# Substitutions in a nanobody against a zinc-specific metallo-regulatory protein

The target was the zinc-specific metallo-regulatory protein from Bacillales: MNFDIAMERLKSEGFKRTPSREAILRLLEREDRYLSAGDVRKALADEHPKMSQDTVYRNLSSFSEMKILEETELGGERKFRMHCDRHGHHHHFICMECGRTEELDVCPMEQVSRALPSFVIDDHKFEVYGQCPDCRTAG

The starting nanobody, numbered sequentially along its chain, was: EVQLVESGGGLVQPGGSLTLSCAASGFPVSSLPLAWYRQAPGKKRELVAYITLGGRTNYMKSVKGRFTISRDNAKNSVYLQMNSLRAEDTAVYYCAAFNMKEDDEYWGQGTLVTVSS

Folding the sequences together gives this model.
Amino acid sequence: MNFDIAMERLKSEGFKRTPSREAILRLLEREDRYLSAGDVRKALADEHPKMSQDTVYRNLSSFSEMKILEETELGGERKFRMHCDRHGHHHHFICMECGRTEELDVCPMEQVSRALPSFVIDDHKFEVYGQCPDCRTAG
Amino acid sequence: EVQLVESGGGLVQPGGSLTLSCAASGFPVSSLPLAWYRQAPGKKRELVAYITLGGRTNYMKSVKGRFTISRDNAKNSVYLQMNSLRAEDTAVYYCAAFNMKEDDEYWGQGTLVTVSS
Repeated sequence: MNFDIAMERLKSEGFKRTPSREAILRLLEREDRYLSAGDVRKALADEHPKMSQDTVYRNLSSFSEMKILEETELGGERKFRMHCDRHGHHHHFICMECGRTEELDVCPMEQVSRALPSFVIDDHKFEVYGQCPDCRTAG
Repeated sequence: EVQLVESGGGLVQPGGSLTLSCAASGFPVSSLPLAWYRQAPGKKRELVAYITLGGRTNYMKSVKGRFTISRDNAKNSVYLQMNSLRAEDTAVYYCAAFNMKEDDEYWGQGTLVTVSS
């Protein structure tokens, strides 16, 4: 999902275009990792000093419900990224420390399909969690 | 004409329980995200609990596991169940609704909760 498509989704759902919403979505388009509402507020504090974490949180929640964002829970905290609209599989490694995401070219669905030969599989999600090389060496 | 009216506040002992209610009028509670906020004397108003249109809930760290936000569409009401209350939970509690499409907020007048021996 890029910024322009995200803004069109907001418009089609009847949402006002605001500087706060633009700033949040541009930041998430630029970042290739999961961010919390606190991370977003901190990143935007210089340009948007009056934007509260509550305002950020409400917008992130709405964007996730509209499937503009994907979300996960890392360390008991909700984190968000732009919805990946690449065709094919959504297989990611997710760093539990910094939220860095890496695409995995590995797909387990051949093995799953062999285990479930009479089942219709409509969707799947495959995520691996751990520590990225940078976090591991920074110690 | 949107209105939110809180009730159920009062004096309670530490470790006790209290249920706050918020009666909504002018909109269905199923149509907007809803929240409970609180403000202790001399402090900024802070988010306590939030419920999305889809029914997903979120809580501030210090109340997670003790407080539960819910809504009742038939009674057009929002609730905050507060358990294991502590002195630091003493505050005026506000019900809020957010029209995310129009970027508008609606607030109740607040109900006082005092946790004291």

All structures and binding outcomes here are predictions from a modeled interface, and none was measured.

## Trial 1: Leu54 and Lys56

Leucine in place of Gly54 and lysine in place of Arg56, both in CDR2, improved predicted binding. Leu54 kept the backbone hydrogen bond to target Glu65 and added side-chain packing that glycine could not offer. Lys56 preserved the salt bridge to target Glu71 and now packed against it too, though it still lay against the target's like-charged Arg78. Either gain in packing may have helped, and the pair became the baseline.

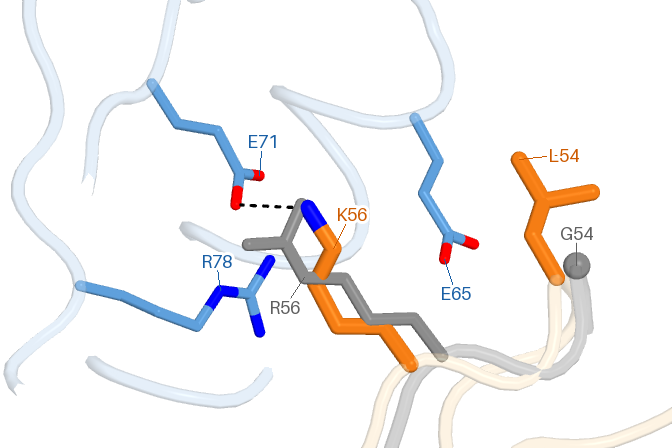
Leucine in place of Gly54 and lysine in place of Arg56, with old side chains gray, new ones orange, and target Glu65, Glu71 and Arg78 blue. Throughout, dashed lines are the polar contacts of just the one model drawn; some don't hold up in repeat predictions, and the text doesn't count them.

## Trial 2: Trp50, Asn54 and Tyr101

Tryptophan in place of Tyr50, asparagine in place of Leu54 and tyrosine in place of Lys101 made a far poorer predicted binder. In the baseline, Tyr50 rested on target Tyr57 and Arg58, while Lys101 in CDR3 lay along target Gly14 and Phe15 and paired its backbone with that of Lys16. Bulkier rings may not have fitted, but the variant could not be placed reliably.

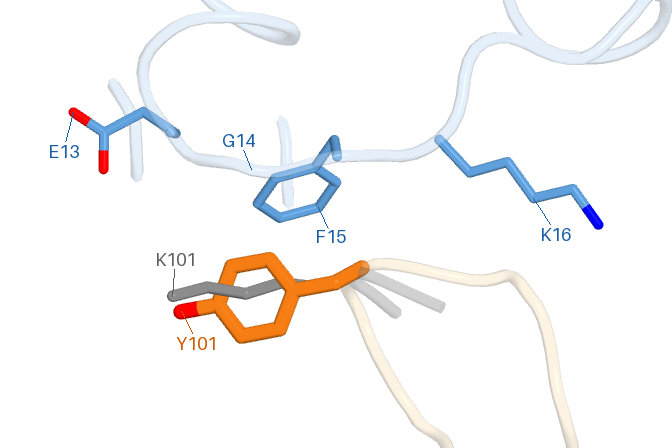
Tyrosine in place of Lys101, overlaid on the baseline pose beside target Glu13, Gly14, Phe15 and Lys16.

## Trial 3: Ala52, Trp100 and Trp102

Predicted binding was much weaker with alanine in place of Thr52 and tryptophan in place of both Met100 and Glu102. Thr52 had hydrogen-bonded to target Glu65, which an alanine side chain cannot do. The flexible Met100 had nestled against target Phe15, Arg58 and Asn59, where a rigid indole might be awkward. With no dependable pose, both explanations remained conjecture.

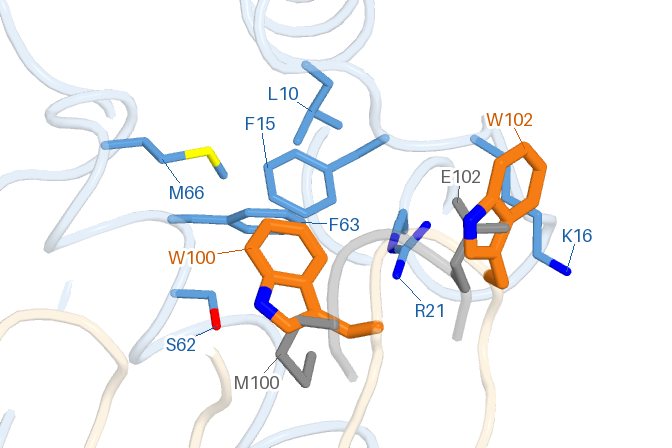
Tryptophan in place of Met100 and Glu102, with target residues including Phe15, Lys16, Arg21 and Ser62.

## Trial 4: Ser52, Asp99 and Gln102

Serine in place of Thr52, aspartate in place of Asn99 and glutamine in place of Glu102 gave a better predicted binder. Ser52 retained the hydrogen bond to target Glu65 but lost threonine's packing. Position 99 still had no persistent contact, and Gln102 only grazed target Gly14 and Lys16. The contacts did not explain the gain, but all three substitutions were carried forward.

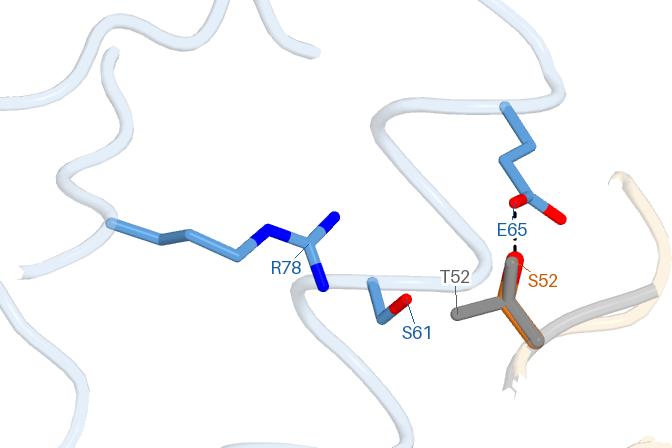
Serine in place of Thr52, near target Ser61, Glu65 and Arg78.

## Trial 5: Tyr52, Tyr54 and Trp100

With tyrosine in place of both Ser52 and Leu54, and tryptophan in place of Met100, predicted binding was greatly reduced. No trustworthy pose emerged. Two large rings may have crowded target Glu65, which both replaced CDR2 residues had contacted. Trp100 again accompanied a large loss, though it was not tested alone.

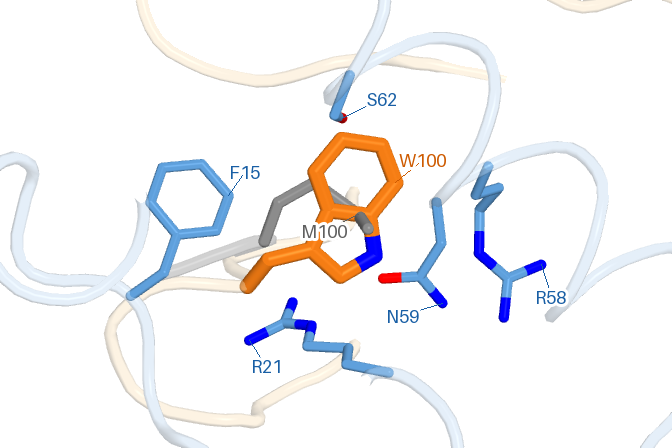
Tryptophan in place of Met100, overlaid on the baseline pose among target Phe15, Arg21, Arg58, Asn59 and Ser62.

## Trial 6: His98 and Asp100

Histidine in place of Phe98 and aspartate in place of Met100 were expected to hurt badly. Both original CDR3 side chains had packed against target Arg58, with Met100 also reaching Phe15. The new geometry was uncertain, but polar replacements plausibly gave up nonpolar packing that a negative charge near an arginine could not repay.

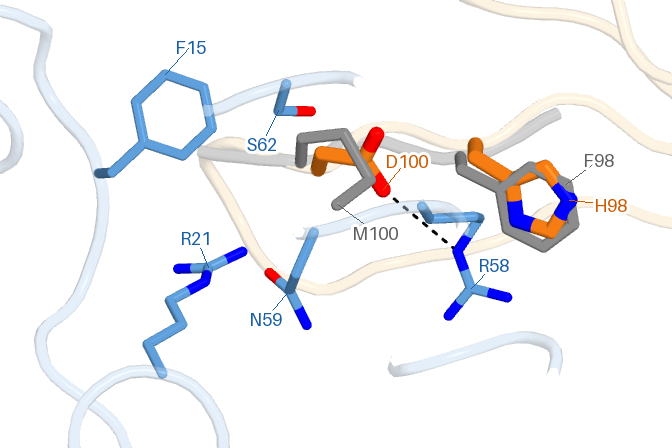
Histidine in place of Phe98 and aspartate in place of Met100, with target Phe15, Arg21, Arg58 and Asn59.

## Trial 7: Thr52, Pro53 and Arg56

Threonine in place of Ser52, proline in place of Leu53 and arginine in place of Lys56 weakened predicted binding. Thr52 regained packing on target Glu65, whereas Arg56 kept the salt bridge but lost lysine's packing on target Glu71 and Arg78. Pro53, like leucine, only brushed Glu65, although it may have strained the loop.

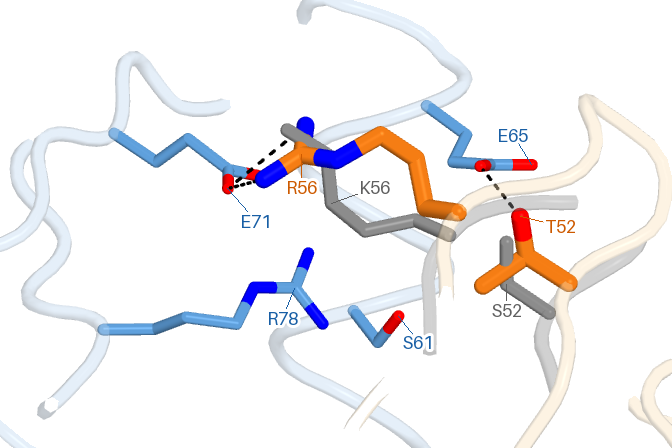
Threonine in place of Ser52 and arginine in place of Lys56, beside target Ser61, Glu65, Glu71 and Arg78.

## Trial 8: Asn50, Met58 and Gln103

Asparagine in place of Tyr50, methionine in place of Asn58 and glutamine in place of Asp103 produced a much poorer predicted binder. Gln103 gained hydrogen bonds and packing with target Thr18 and Arg21, and Met58 stayed against target Tyr57. The small Asn50, however, scarcely reached Tyr57 and no longer met target Arg58. Losing the ring probably outweighed the new bonds.

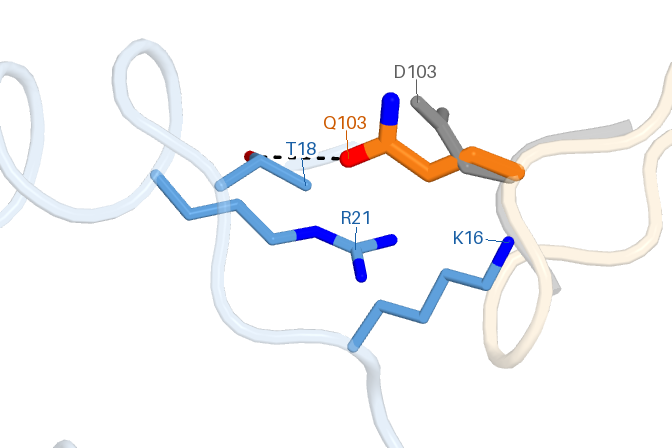
Glutamine in place of Asp103, with target Lys16, Thr18 and Arg21.

## Trial 9: Phe50, His53 and Ser103

Predicted binding was sharply reduced by phenylalanine in place of Tyr50, histidine in place of Leu53 and serine in place of Asp103. Phe50 still packed on target Tyr57 and Arg58 and added Ser61, while Ser103 stayed peripheral. His53 packed against and hydrogen-bonded to target Glu65, but binder Leu54 lost its backbone bond there. That loss or the missing tyrosine hydroxyl may have mattered, though neither clearly explained so large a drop.

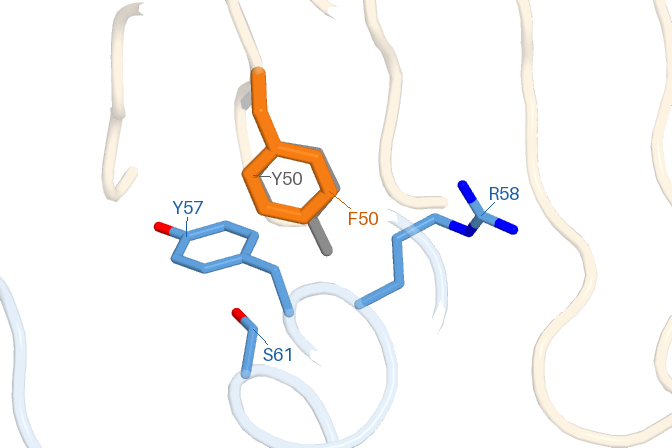
Phenylalanine in place of Tyr50, beside target Tyr57, Arg58 and Ser61.

## Trial 10: Tyr32, Thr52 and Asp58

Tyrosine in place of Leu32, threonine in place of Ser52 and aspartate in place of Asn58 strengthened predicted binding. Asn58 had simply packed on target Tyr57. Asp58 also hydrogen-bonded to it and reached target Arg78, whose positive charge should suit a carboxylate. Thr52 restored packing on target Glu65, and the binder's framework Leu47 settled against Tyr57. Position 32, in CDR1, made no lasting contact before or after. Their contributions could not be separated, and all three substitutions entered the baseline.

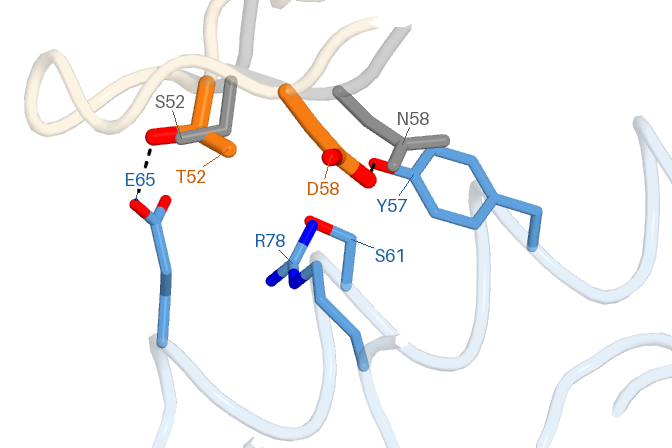
Threonine in place of Ser52 and aspartate in place of Asn58, with target Tyr57, Ser61, Glu65 and Arg78.

## Trial 11: Ile53, Arg56 and Tyr102

Isoleucine in place of Leu53, arginine in place of Lys56 and tyrosine in place of Gln102 were expected to hurt. Arg56 reproduced lysine's contacts with target Glu71 and Arg78, and the other two positions remained at the fringe. The contacts left this loss unexplained, although a return to arginine had also accompanied the loss in trial 7.

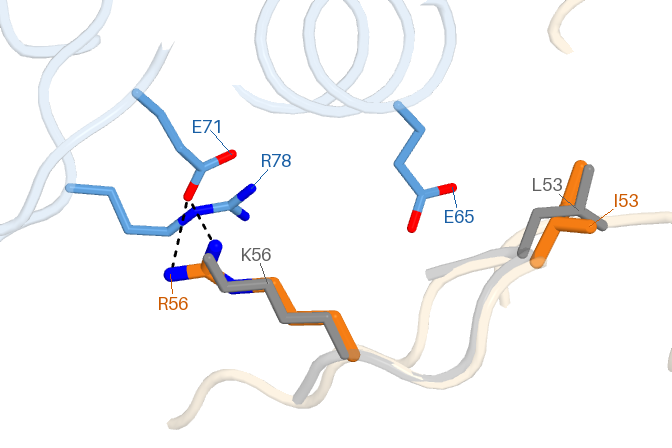
Isoleucine in place of Leu53 and arginine in place of Lys56, near target Glu65, Glu71 and Arg78.

## Trial 12: Asp50 and Asp98

Aspartate in place of both Tyr50 and Phe98 left predicted binding far weaker. Both rings had packed on target Arg58, and without them the nanobody had no well-defined placement. This arginine seemed to prefer aromatic neighbors, which can cover its flat guanidinium group and aliphatic stem, to short acidic ones.

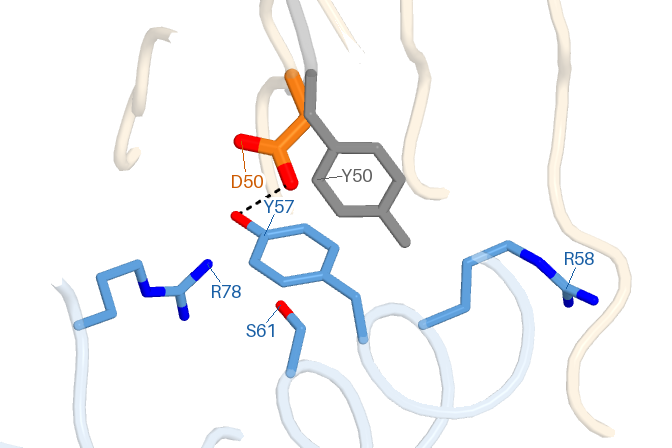
Aspartate in place of Tyr50, with target Tyr57, Arg58, Ser61 and Arg78.

## Trial 13: Phe50, Tyr53 and Lys103

The variant with phenylalanine in place of Tyr50, tyrosine in place of Leu53 and lysine in place of Asp103 was a far poorer predicted binder. Its pose was too uncertain to interpret. Asp103 had packed on target Thr18, and a lysine there might be repelled by nearby target Lys16 and Arg21. As in trial 9, the Tyr50 hydroxyl, Leu53 and Asp103 were lost together, so their effects stayed entangled.

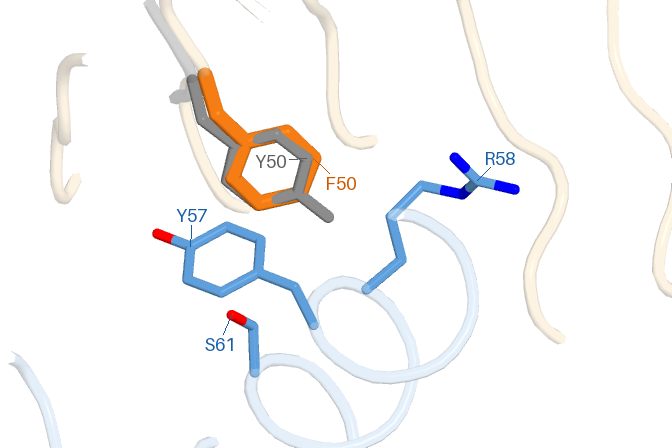
Phenylalanine in place of Tyr50, shown with target Tyr57, Arg58 and Ser61.

## Trial 14: Phe53 and Asn56

Phenylalanine in place of Leu53 and asparagine in place of Lys56 reduced predicted binding. Phe53 remained marginal, while Asn56 traded the salt bridge with target Glu71 for a hydrogen bond to Glu65. Binder Leu54 also lost its backbone bond to Glu65, and binder Asp58 came away from target Arg78. A long, positive side chain at 56 may therefore help seat CDR2.

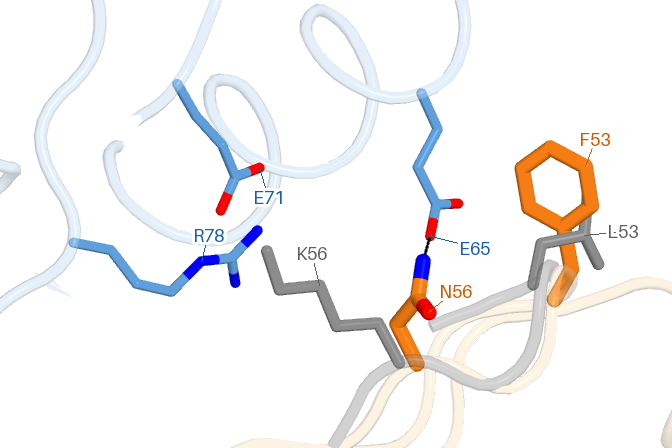
Phenylalanine in place of Leu53 and asparagine in place of Lys56, beside target Glu65, Glu71 and Arg78.

## Trial 15: His50, Met52 and Val101

Predicted binding was weaker with histidine in place of Tyr50, methionine in place of Thr52 and valine in place of Lys101. His50 kept the ring packing, reached target Asp54 and hydrogen-bonded to target Arg58. Met52 left target Glu65 for Tyr57, Arg58 and Ser61. Val101 kept the backbone pairing but lost lysine's hydrogen bond to the backbone of target Glu13. Binder Leu47 shifted from Tyr57 to Asp54, and binder Asp58 lost its Tyr57 hydrogen bond and Arg78 packing. The rearrangement apparently cost more than it gained.

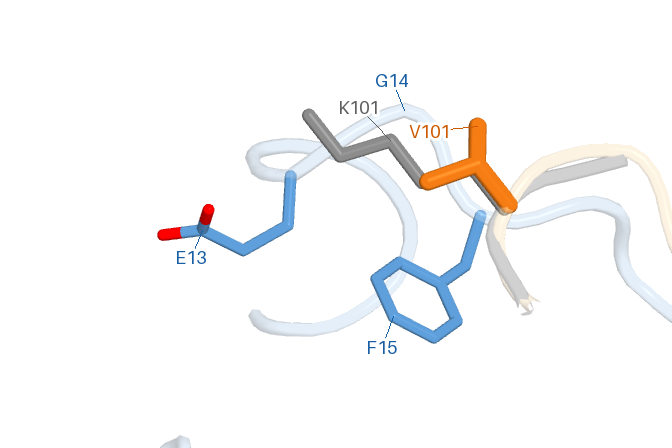
Valine in place of Lys101, with target Glu13, Gly14 and Phe15.

## The resulting design and what the target favors

The design from trial 10 was the best overall, and a far better predicted binder than the start. It carried Tyr32, Leu54, Lys56, Asp58, Asp99 and Gln102, with position 52 back at threonine.

Its sequence was: EVQLVESGGGLVQPGGSLTLSCAASGFPVSSYPLAWYRQAPGKKRELVAYITLLGKTDYMKSVKGRFTISRDNAKNSVYLQMNSLRAEDTAVYYCAAFDMKQDDEYWGQGTLVTVSS

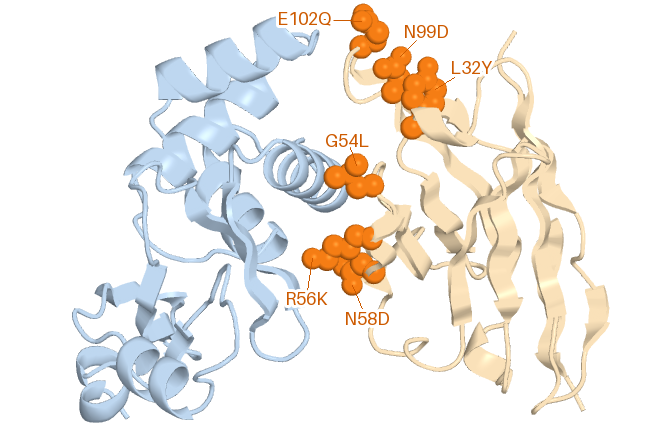
The final complex, with the target pale blue, the binder pale orange and side chains that differ from the start as orange spheres.

The predictions favored aromatic and nonpolar packing around target Arg58, supplied by binder Tyr50, Phe98 and a flexible Met100 that also reached target Phe15. Binder Tyr37 and Glu105, neither of them varied, added a hydrogen bond and a salt bridge to that arginine. Binder Lys101 followed the target loop from Glu13 to Lys16.

In CDR2, they favored a small hydroxyl side chain at 52 and leucine at 54 against target Glu65, lysine at 56 for target Glu71, and aspartate at 58 against target Tyr57 and Arg78.

They disfavored variants with short polar residues in place of the Tyr50 and Phe98 rings, tryptophan or aspartate at 100, bulk at 52, or no positive charge at 56. New hydrogen bonds did not rescue variants that gave up established contacts. Because every trial combined substitutions, each positional preference remains an inference.